# Mutational analysis of a minibinder against H/ACA ribonucleoprotein complex subunit 2-like protein

The starting design, an 87-residue minibinder, rested its third and fourth helices against H/ACA ribonucleoprotein complex subunit 2-like protein. All structures and binding outcomes were computed rather than measured.

Target sequence: MTKVKKEECEEVPETPSKSYDELLSYLNPVAKPLAGRKLTKKLYKCVKKAIKQKNIRRGVKEVQKFINKGEKGIVVMAGDTLPIEVYCHIPVMCEDRGIPYSYVPSKSDLGAAAGSKRPTCVILIKPHEDYQEAYDECLEDVQALPLPY

Starting binder: LIEELERLLAEAPYYPSDEALLRAAYRIIDRFERRVRRNRDPGSRRGRREQRNLRLLRLTQRRFAAALREAPIEATMIIKVMLRALQ

Computed backbone of the complex, before any changes:
């Protein structure tokens, strides 16, 4: 096996993961709105495309900074993240700024979509022409999610 | 505002219940709201910042009221989220 096939392995292995329904049992009580199975897959696909263009922000501090600047995007958070208080202000800031956001069930799966071996708790996806169609589909579906209150 | 919430968090062990602690936090927000409404120059940088801070606190309050209907959540955690939203 040559090192050329290293890139192929990065495309192939998604870690064995729990089913979507199984992941729901690990959600914290504030992980709302939650993306359904279909939207979750769309969001991961969009994240994968956006990271190739370096058009994501990851981590609470970077995402918070972007929200405060008034930048446009879609915020995706992992609903199984603990402790809760580290990330729970992000949805509040998003609602104040009119930024669409949703939770996905698994920080491990979100991290994998962003090309990371470590779990990722929050990502901001920036709009870009190269994946505009995928972005707009996610945007429409996220905006249609019911607010938790 | 921030100092009042931080002091409340430091005093949290002396409160008889999470409910009492949350009521104290809500009283702080109510007093802040009255100060914001009395501001003669709400269009100033300070006025806009105060109005944003009030919106953030009320959104936090509303979101956790909904979450508390489904699960117990520590009042100290809610106050920490308030402080994080204010930065």
């Amino acid at each position: 096996m040559t090192k050329v096939k290293k890139e192929e392995c990065e495309e192939v292995p998604e870690t064995p993961s729990k089913s979507y329904d199984e992941l729901l049992s690990y959600l914290n009580p504030v992980a709302k709105p939650l993306a359904g199975r279909k939207l979750t897959k769309k969001l991961y696909k969009c994240v994968k495309k956006a990271i190739k263009q370096k058009n994501i922000r990851r981590g609470v501090k970077e995402v918070q900074k972007f929200i405060n600047k008034g930048e446009k995007g879609i915020v995706v958070m992992a609903g199984d993240t603990l402790p809760i208080e580290v990330y729970c202000h992000i949805p509040v800031m998003c609602e104040d700024r009119g930024i669409p956001y949703s939770y996905v069930p698994s920080k491990s799966d979100l991290g994998a979509a962003a090309g990371s071996k470590r779990p990722t708790c929050v990502i901001l996806i920036k709009p870009h022409e190269d994946y505009q169609e995928a972005y707009d589909e996610c945007l429409e579906d996220v905006q249609a999610l019911p607010l938790p209150y | 505002l921030i100092e009042e919430l931080e002091r409340l968090l430091a005093e949290a062990p002396y409160y008889p219940s999470d409910e009492a602690l949350l009521r104290a936090a809500y009283r702080i927000i109510d007093r802040f709201e009255r100060r914001v409404r009395r501001n003669r120059d709400p269009g100033s940088r300070r006025g806009r910042r105060e109005q944003r801070n009030l919106r953030l606190l009320r959104l936090t309050q509303r979101r956790f009221a909904a979450a508390l209907r489904e699960a117990p959540i520590e009042a100290t955690m809610i106050i920490k989220v308030m402080l994080r939203a204010l930065q």

Binder helix 3 covered target Val30, Val92 and Tyr149 and formed salt bridges with target Lys32, Glu95 and Asp96. The following loop touched target Pro29, and helix 4 lay along target Ile84 to His89. Below, residues are the binder's unless labelled as target, and the parent is the best design so far.

## Candidate 1

The mutations were Thr60 to Met, Ala71 to Trp, Val81 to Gln and Arg84 to His. Thr60 had grazed target Val92, Ala71 had touched target Pro29, and the others had met target Glu85 and His89. According to the model, binding likely diminished greatly. No reliable pose emerged, leaving the cause unresolved.

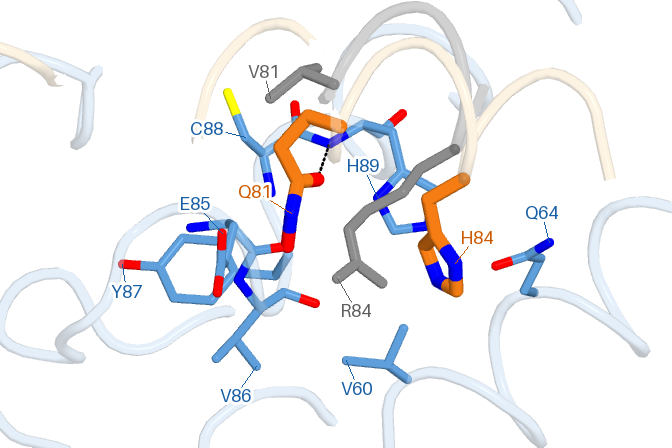
Val81 to Gln and Arg84 to His near target Glu85 and His89, with old side chains gray, new ones orange and target residues blue. The close-ups each come from a single predicted structure, whose polar contacts are dashed; only those that persist from model to model count as bonds in the text.

## Candidate 2

Helix 3 received Leu56 to His, Leu59 to Val, Ala67 to Asp and Glu70 to Gln. Both leucines had covered target Val92 and Asp96, Ala67 had grazed target Val30, and Glu70 had paired with target Lys32. The computed outcome was strongly negative for binding. His56 gained a hydrogen bond to target Asp96, but Gln70 lost the salt bridge, and Asp67 may have suited its nonpolar surroundings poorly.

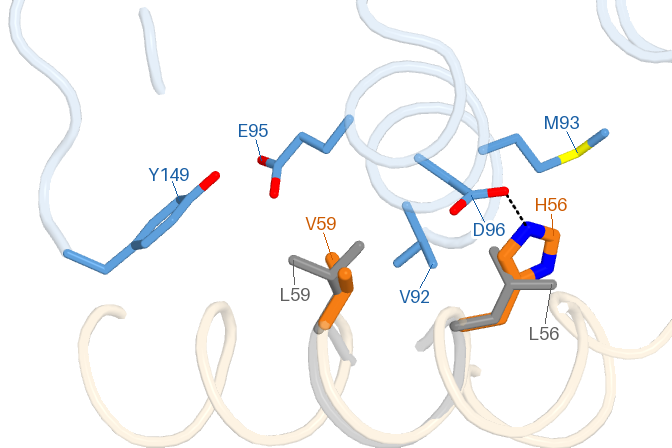
Leu56 to His and Leu59 to Val near target Val92, Glu95 and Asp96.

## Candidate 3

Arg63 to Glu was paired with Gln87 to Met. Arg63 had formed a salt bridge with target Glu95 and hydrogen bonds to target Tyr101 and the backbone of target Val30 and Lys32; Gln87 had brushed target Gln64. Predicted binding was sharply down. Glu63 kept only its packing on target Tyr149, so losing that polar network was a plausible cause.

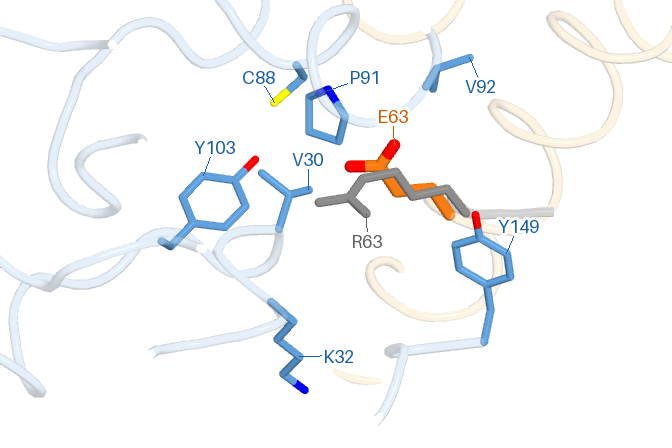
Arg63 to Glu near target Val30, Lys32 and Tyr149.

## Candidate 4

This candidate combined Leu59 to Ala, Arg62 to Gln, Ala67 to Leu and Val81 to Pro, at positions facing target Val92, Tyr149, Val30 and Cys88, respectively. The modelled effect on binding was highly unfavorable. The binder could not be placed confidently; proline may have distorted helix 4, although its effect was not isolated.

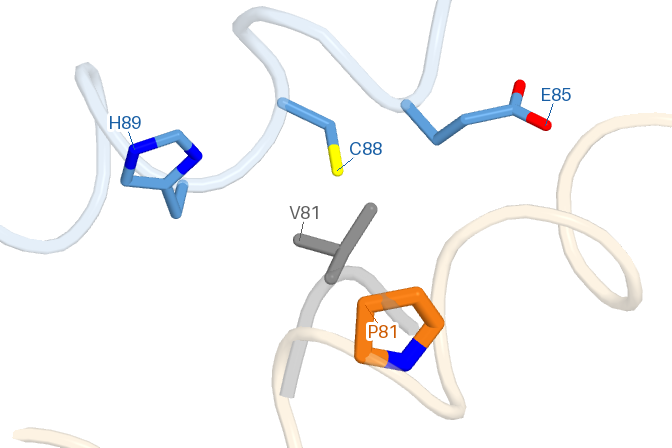
Val81 to Pro near target Glu85, Cys88 and His89.

## Candidate 5

Met77 to Ala shortened a helix 4 side chain lying against target Ile84 and Glu85. With this mutation, predicted binding went up, and the candidate became the parent. Alanine kept both contacts, while Phe64 lost its packing on target Cys88. The smaller side chain may have let the helix settle more comfortably.

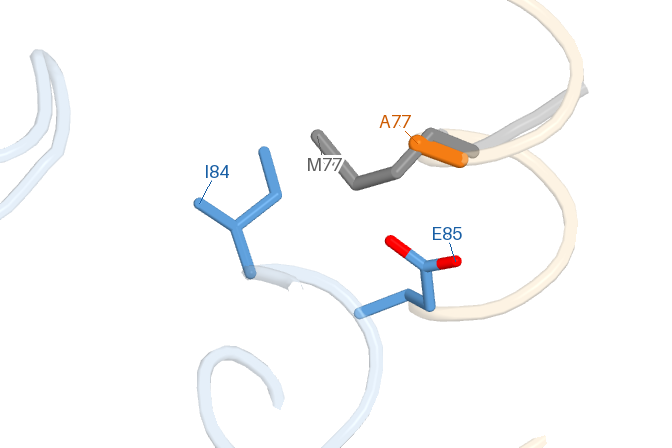
Met77 to Ala near target Ile84 and Glu85.

## Candidate 6

The mutations were Leu56 to Ile, Leu59 to Arg, Arg63 to Glu and Ala71 to Met. The leucines had covered target Val92 and Asp96, Arg63 had paired with target Glu95, and Ala71 had touched target Pro29. The model indicated that binding was likely enhanced, and all four were carried forward.

Arg59 now formed the salt bridge to target Glu95, Glu63 lay against target Val30, Cys88 and Tyr149, and Ile56 and Met71 kept their predecessors' contacts. Arg59 probably replaced the charge of Arg63 from one helical turn away, which would explain why Glu63 was tolerated here, in contrast to candidate 3.

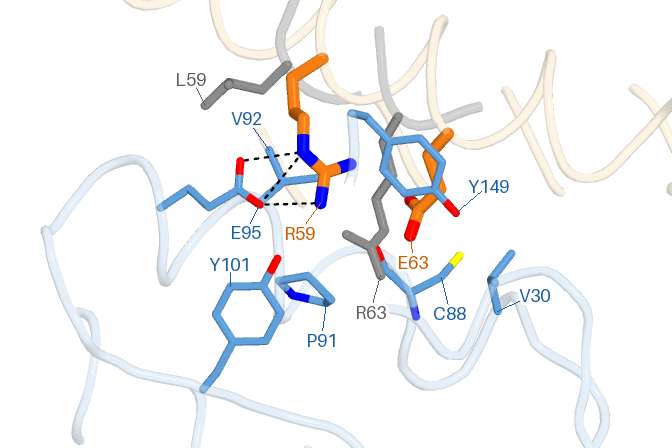
Arg63 to Glu and Leu59 to Arg near target Val30, Glu95 and Tyr149.

## Candidate 7

Arg52 to Gln, Ile56 to Val, Arg59 to Gly and Arg84 to Gln came together. Arg52 and Ile56 had met target Asp96, Arg59 target Glu95, and Arg84 the backbone of target Glu85. Against the parent, the computed outcome was strongly negative. No dependable pose remained, perhaps because three arginines had been removed opposite an acidic surface.

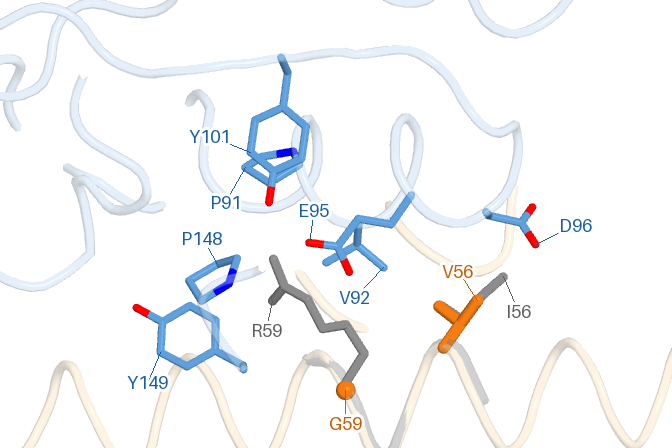
Arg59 to Gly and Ile56 to Val, overlaid on the parent's pose, near target Val92, Glu95 and Asp96.

## Candidate 8

Glu70 to Phe altered a helix 3 residue resting on target Pro29. The prediction put binding far down. Phe70 still touched that proline, while Ala66 lost contact with target Tyr149. These small changes did not explain the size of the drop.

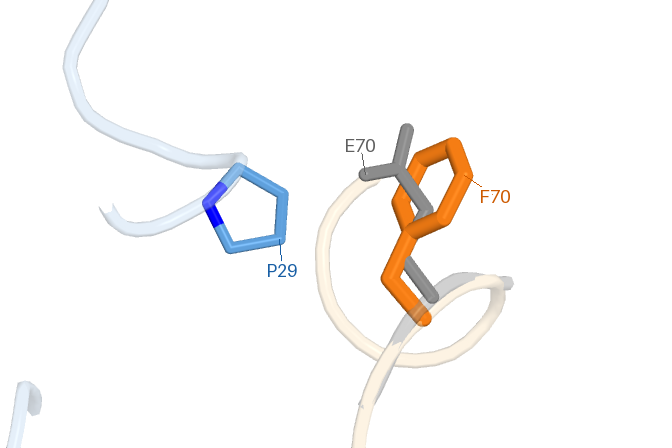
Glu70 to Phe beside target Pro29.

## Candidate 9

Leu22 to Glu, Asn53 to Arg, Arg69 to Glu and Lys80 to Arg changed residues in helices 2 to 4 that lacked persistent target contacts. The predicted effect on binding was favorable, and this became the parent. The new residues also stayed off the target, but Gln87 gained a backbone hydrogen bond to target Arg97. The benefit was presumably indirect.

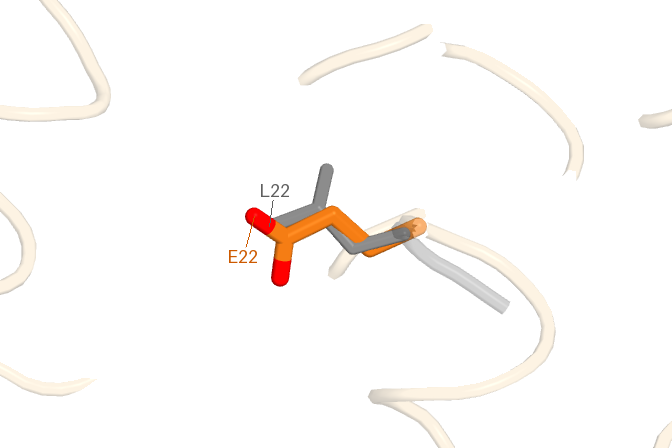
Leu22 to Glu, with no target residue near enough to show.

## Candidate 10

Arg62 to Trp replaced a helix 3 side chain lying against target Tyr149. With this mutation, expected binding went down steeply. No trustworthy pose was obtained; the rigid indole may not have fitted where flexible arginine did.

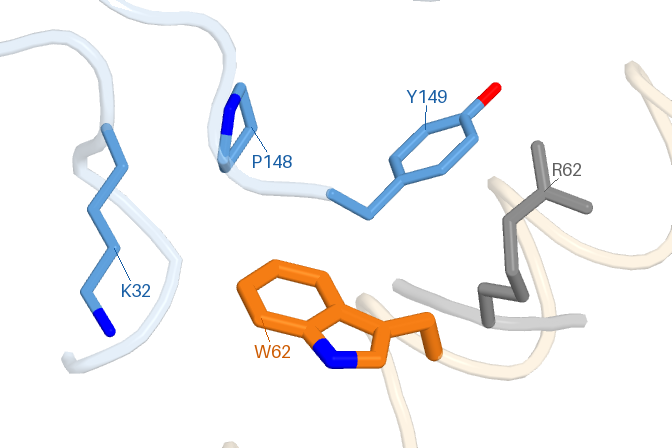
Arg62 to Trp near target Lys32, Pro148 and Tyr149.

## Candidate 11

Arg59 to Leu and Ala77 to Ser changed the partners of target Glu95 and Glu85, respectively. By the model's account, binding likely diminished greatly, and the pose became uncertain. Leu59 had been tolerated alongside Arg63, so the likely problem was that neither position now offered a positive charge, although Ser77 may have contributed.

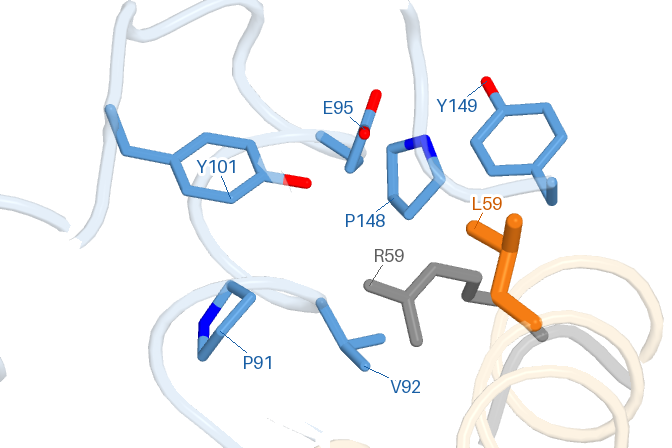
Arg59 to Leu near target Val92, Glu95 and Tyr149.

## Candidate 12

Glu63 to Gln accompanied Ala67 to Val. Glu63 had touched target Val30, Cys88 and Tyr149, whereas Ala67 had only skimmed the surface around target Val30. The computed outcome was positive for binding, and both were kept. Gln63 hydrogen-bonded to the backbone of target Cys88, and Val67 packed against target Val30. Removing a charge from this largely nonpolar patch and filling it better could each have helped.

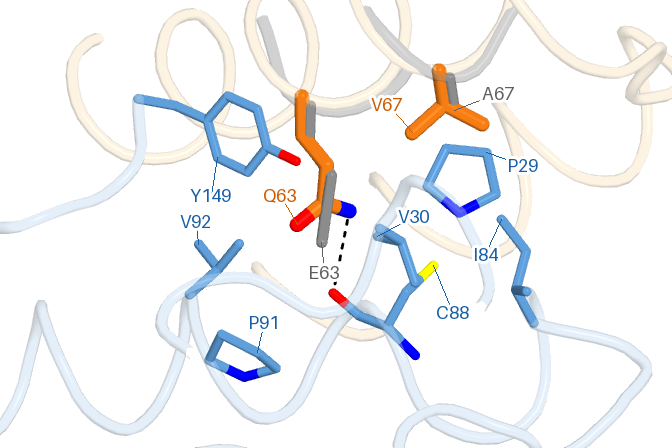
Glu63 to Gln and Ala67 to Val near target Val30, Cys88 and Tyr149.

## Candidate 13

The mutations were Thr60 to Arg, Arg62 to Tyr, Val67 to Gly and Arg84 to Met, at positions facing target Val92, Tyr149, Val30 and Glu85, respectively. Predicted binding was sharply down, with no credible pose. Glycine could not supply valine's packing, nor methionine arginine's hydrogen bond, but no single cause could be assigned.

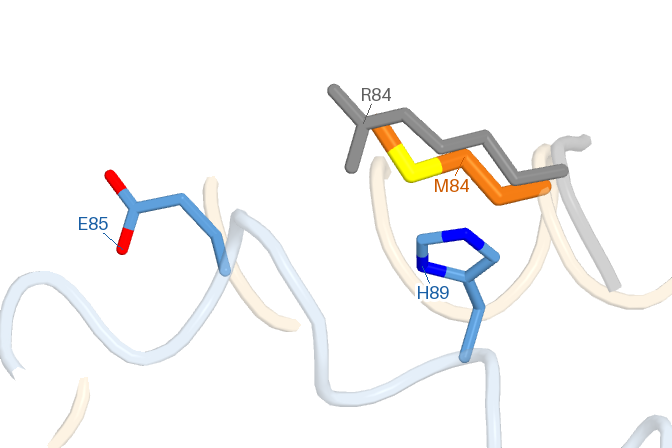
Arg84 to Met near target Glu85 and His89.

## Candidate 14

This candidate carried Arg59 to Ala, Glu70 to Gln, Ala77 to Ser and Gln87 to Arg. The old residues had touched target Glu95, Pro29, Glu85 and, lightly, Gln64, respectively. The modelled effect was highly unfavorable, and the binder's placement was unresolved. Losing the Arg59 salt bridge was again a plausible contributor.

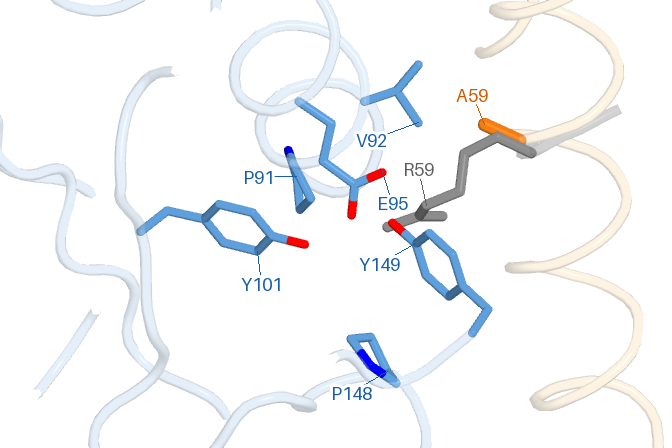
Arg59 to Ala near target Val92, Glu95 and Tyr149.

## Candidate 15

Val81 to His changed a helix 4 residue seated among target Glu85, Cys88 and His89. With histidine there, predicted binding went down greatly. His81 kept the latter two contacts but lost target Glu85, suggesting that a larger, polar side chain fitted this site poorly.

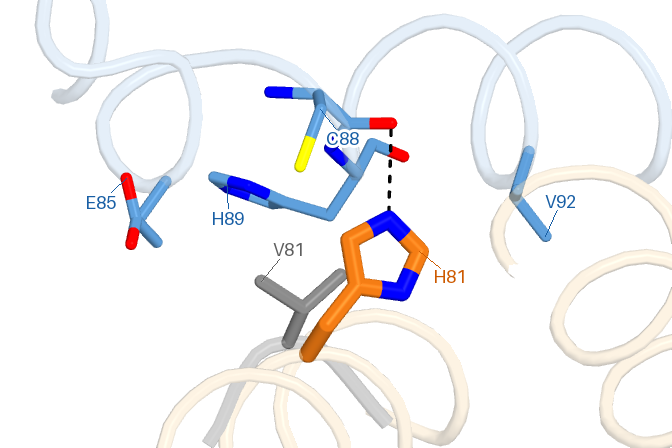
Val81 to His near target Glu85, Cys88 and His89.

## Candidate 16

Arg59 to Tyr was combined with Ala85 to Lys. Both old residues had touched target Val92, and Arg59 had paired with target Glu95. The model suggested greatly diminished binding and gave no reliable pose. Either the missing salt bridge or crowding by lysine could have been responsible.

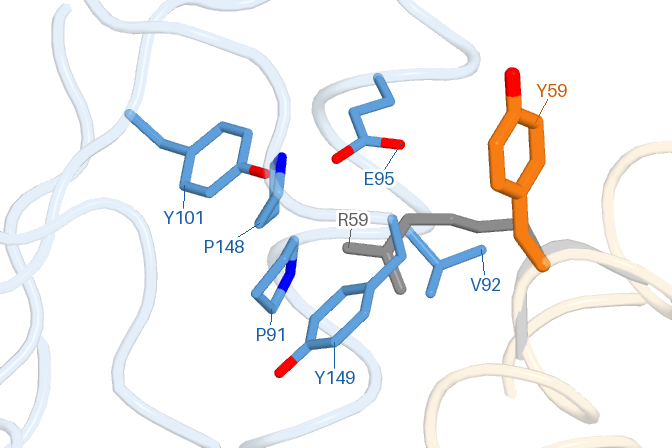
Arg59 to Tyr, overlaid on the parent's pose, near target Val92, Glu95 and Tyr149.

## Candidate 17

Phe64 to Leu replaced a helix 3 ring resting on target Cys88. The computed outcome was essentially flat, and the parent was retained. Leu64 only grazed that cysteine and Ile73 lost target Ile84, but Val67 reached target Pro29 and Gln87 engaged target Gln64 and Met93. Gains and losses may have cancelled.

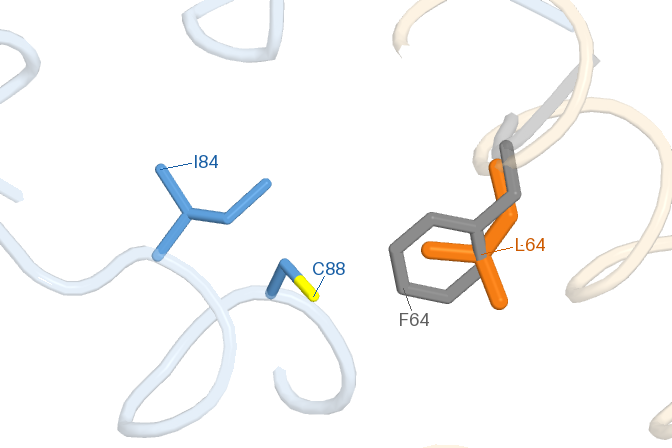
Phe64 to Leu near target Ile84 and Cys88.

## Candidate 18

Gln63 to Met and Arg84 to Ser replaced residues hydrogen-bonded to the backbone of target Cys88 and Glu85, respectively. Predicted binding was about level, and the parent stayed. Both bonds disappeared, but Met63 packed against target Val30, Cys88 and Tyr149, Ser84 touched target His89, and Gln87 bonded to target Gln64. Neither lost bond appeared essential.

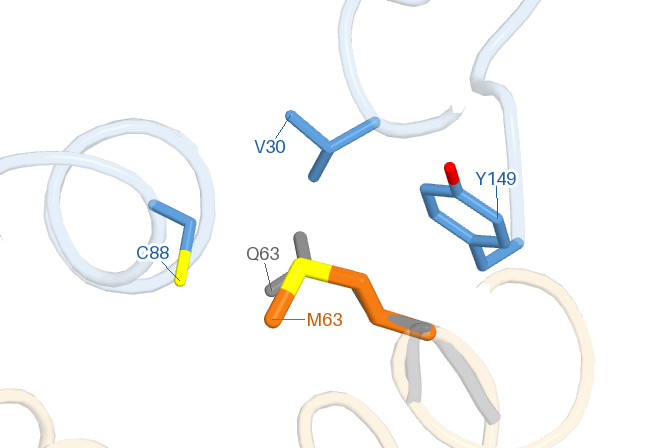
Gln63 to Met near target Val30, Cys88 and Tyr149.

## Candidate 19

The mutations were Arg62 to Asn, Ile73 to Val, Val81 to His and Ala85 to Leu, at positions contacting target Tyr149, Ile84, Cys88 and Val92, respectively. The predicted effect was highly unfavorable, with no settled pose. His81, already damaging alone, probably contributed.

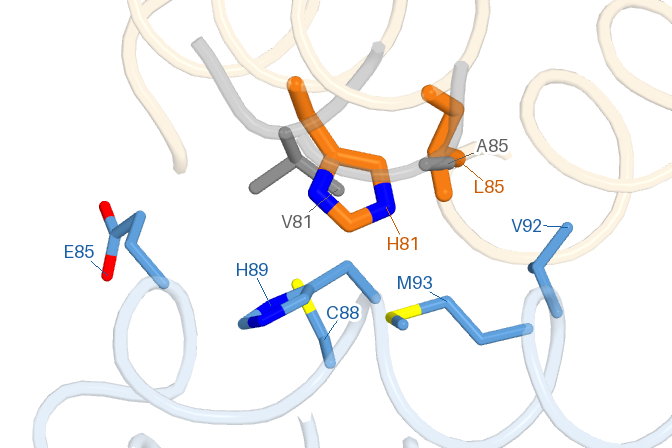
Val81 to His and Ala85 to Leu near target Cys88, His89 and Val92.

## The resulting design

Candidate 12 was the best overall, accumulating the mutations of candidates 5, 6, 9 and 12. Its interface was modelled confidently, and its predicted binding far exceeded that of the starting design.

Final binder: LIEELERLLAEAPYYPSDEALERAAYRIIDRFERRVRRNRDPGSRRGRREQRRLRILRRTQRQFAAVLEEMPIEATAIIRVMLRALQ

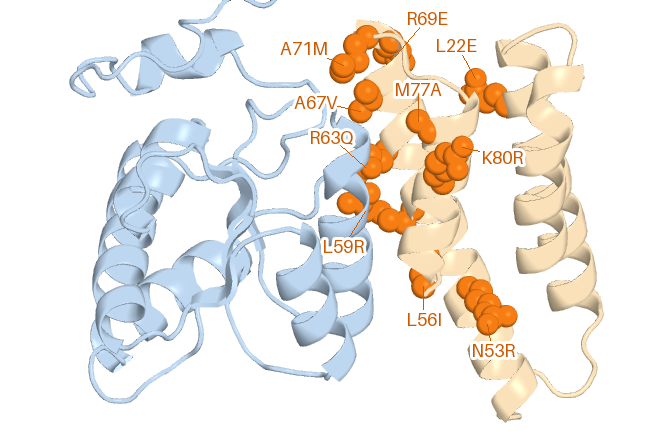
The final complex, with the target pale blue, the binder pale orange and side chains that differ from the start as orange spheres.

## What the predictions favored

The predictions favored an arginine within reach of target Glu95, supplied from position 59 or 63; every candidate lacking both fared far worse. With Arg59 present, position 63 did well with neutral glutamine and appeared to tolerate methionine. The best design surrounded this salt bridge with nonpolar packing: Ile56 and Ala85 on target Val92, Val67 on target Val30, and Met71 on target Pro29. On helix 4, compact Ala77 and Val81 were preferred against target Glu85 to His89, whereas Arg84, like Phe64 on helix 3, seemed replaceable.

The clearest changes to avoid, each predicted to be costly alone, were bulky rings in place of Arg62, Glu70 and Val81: tryptophan, phenylalanine and histidine, respectively.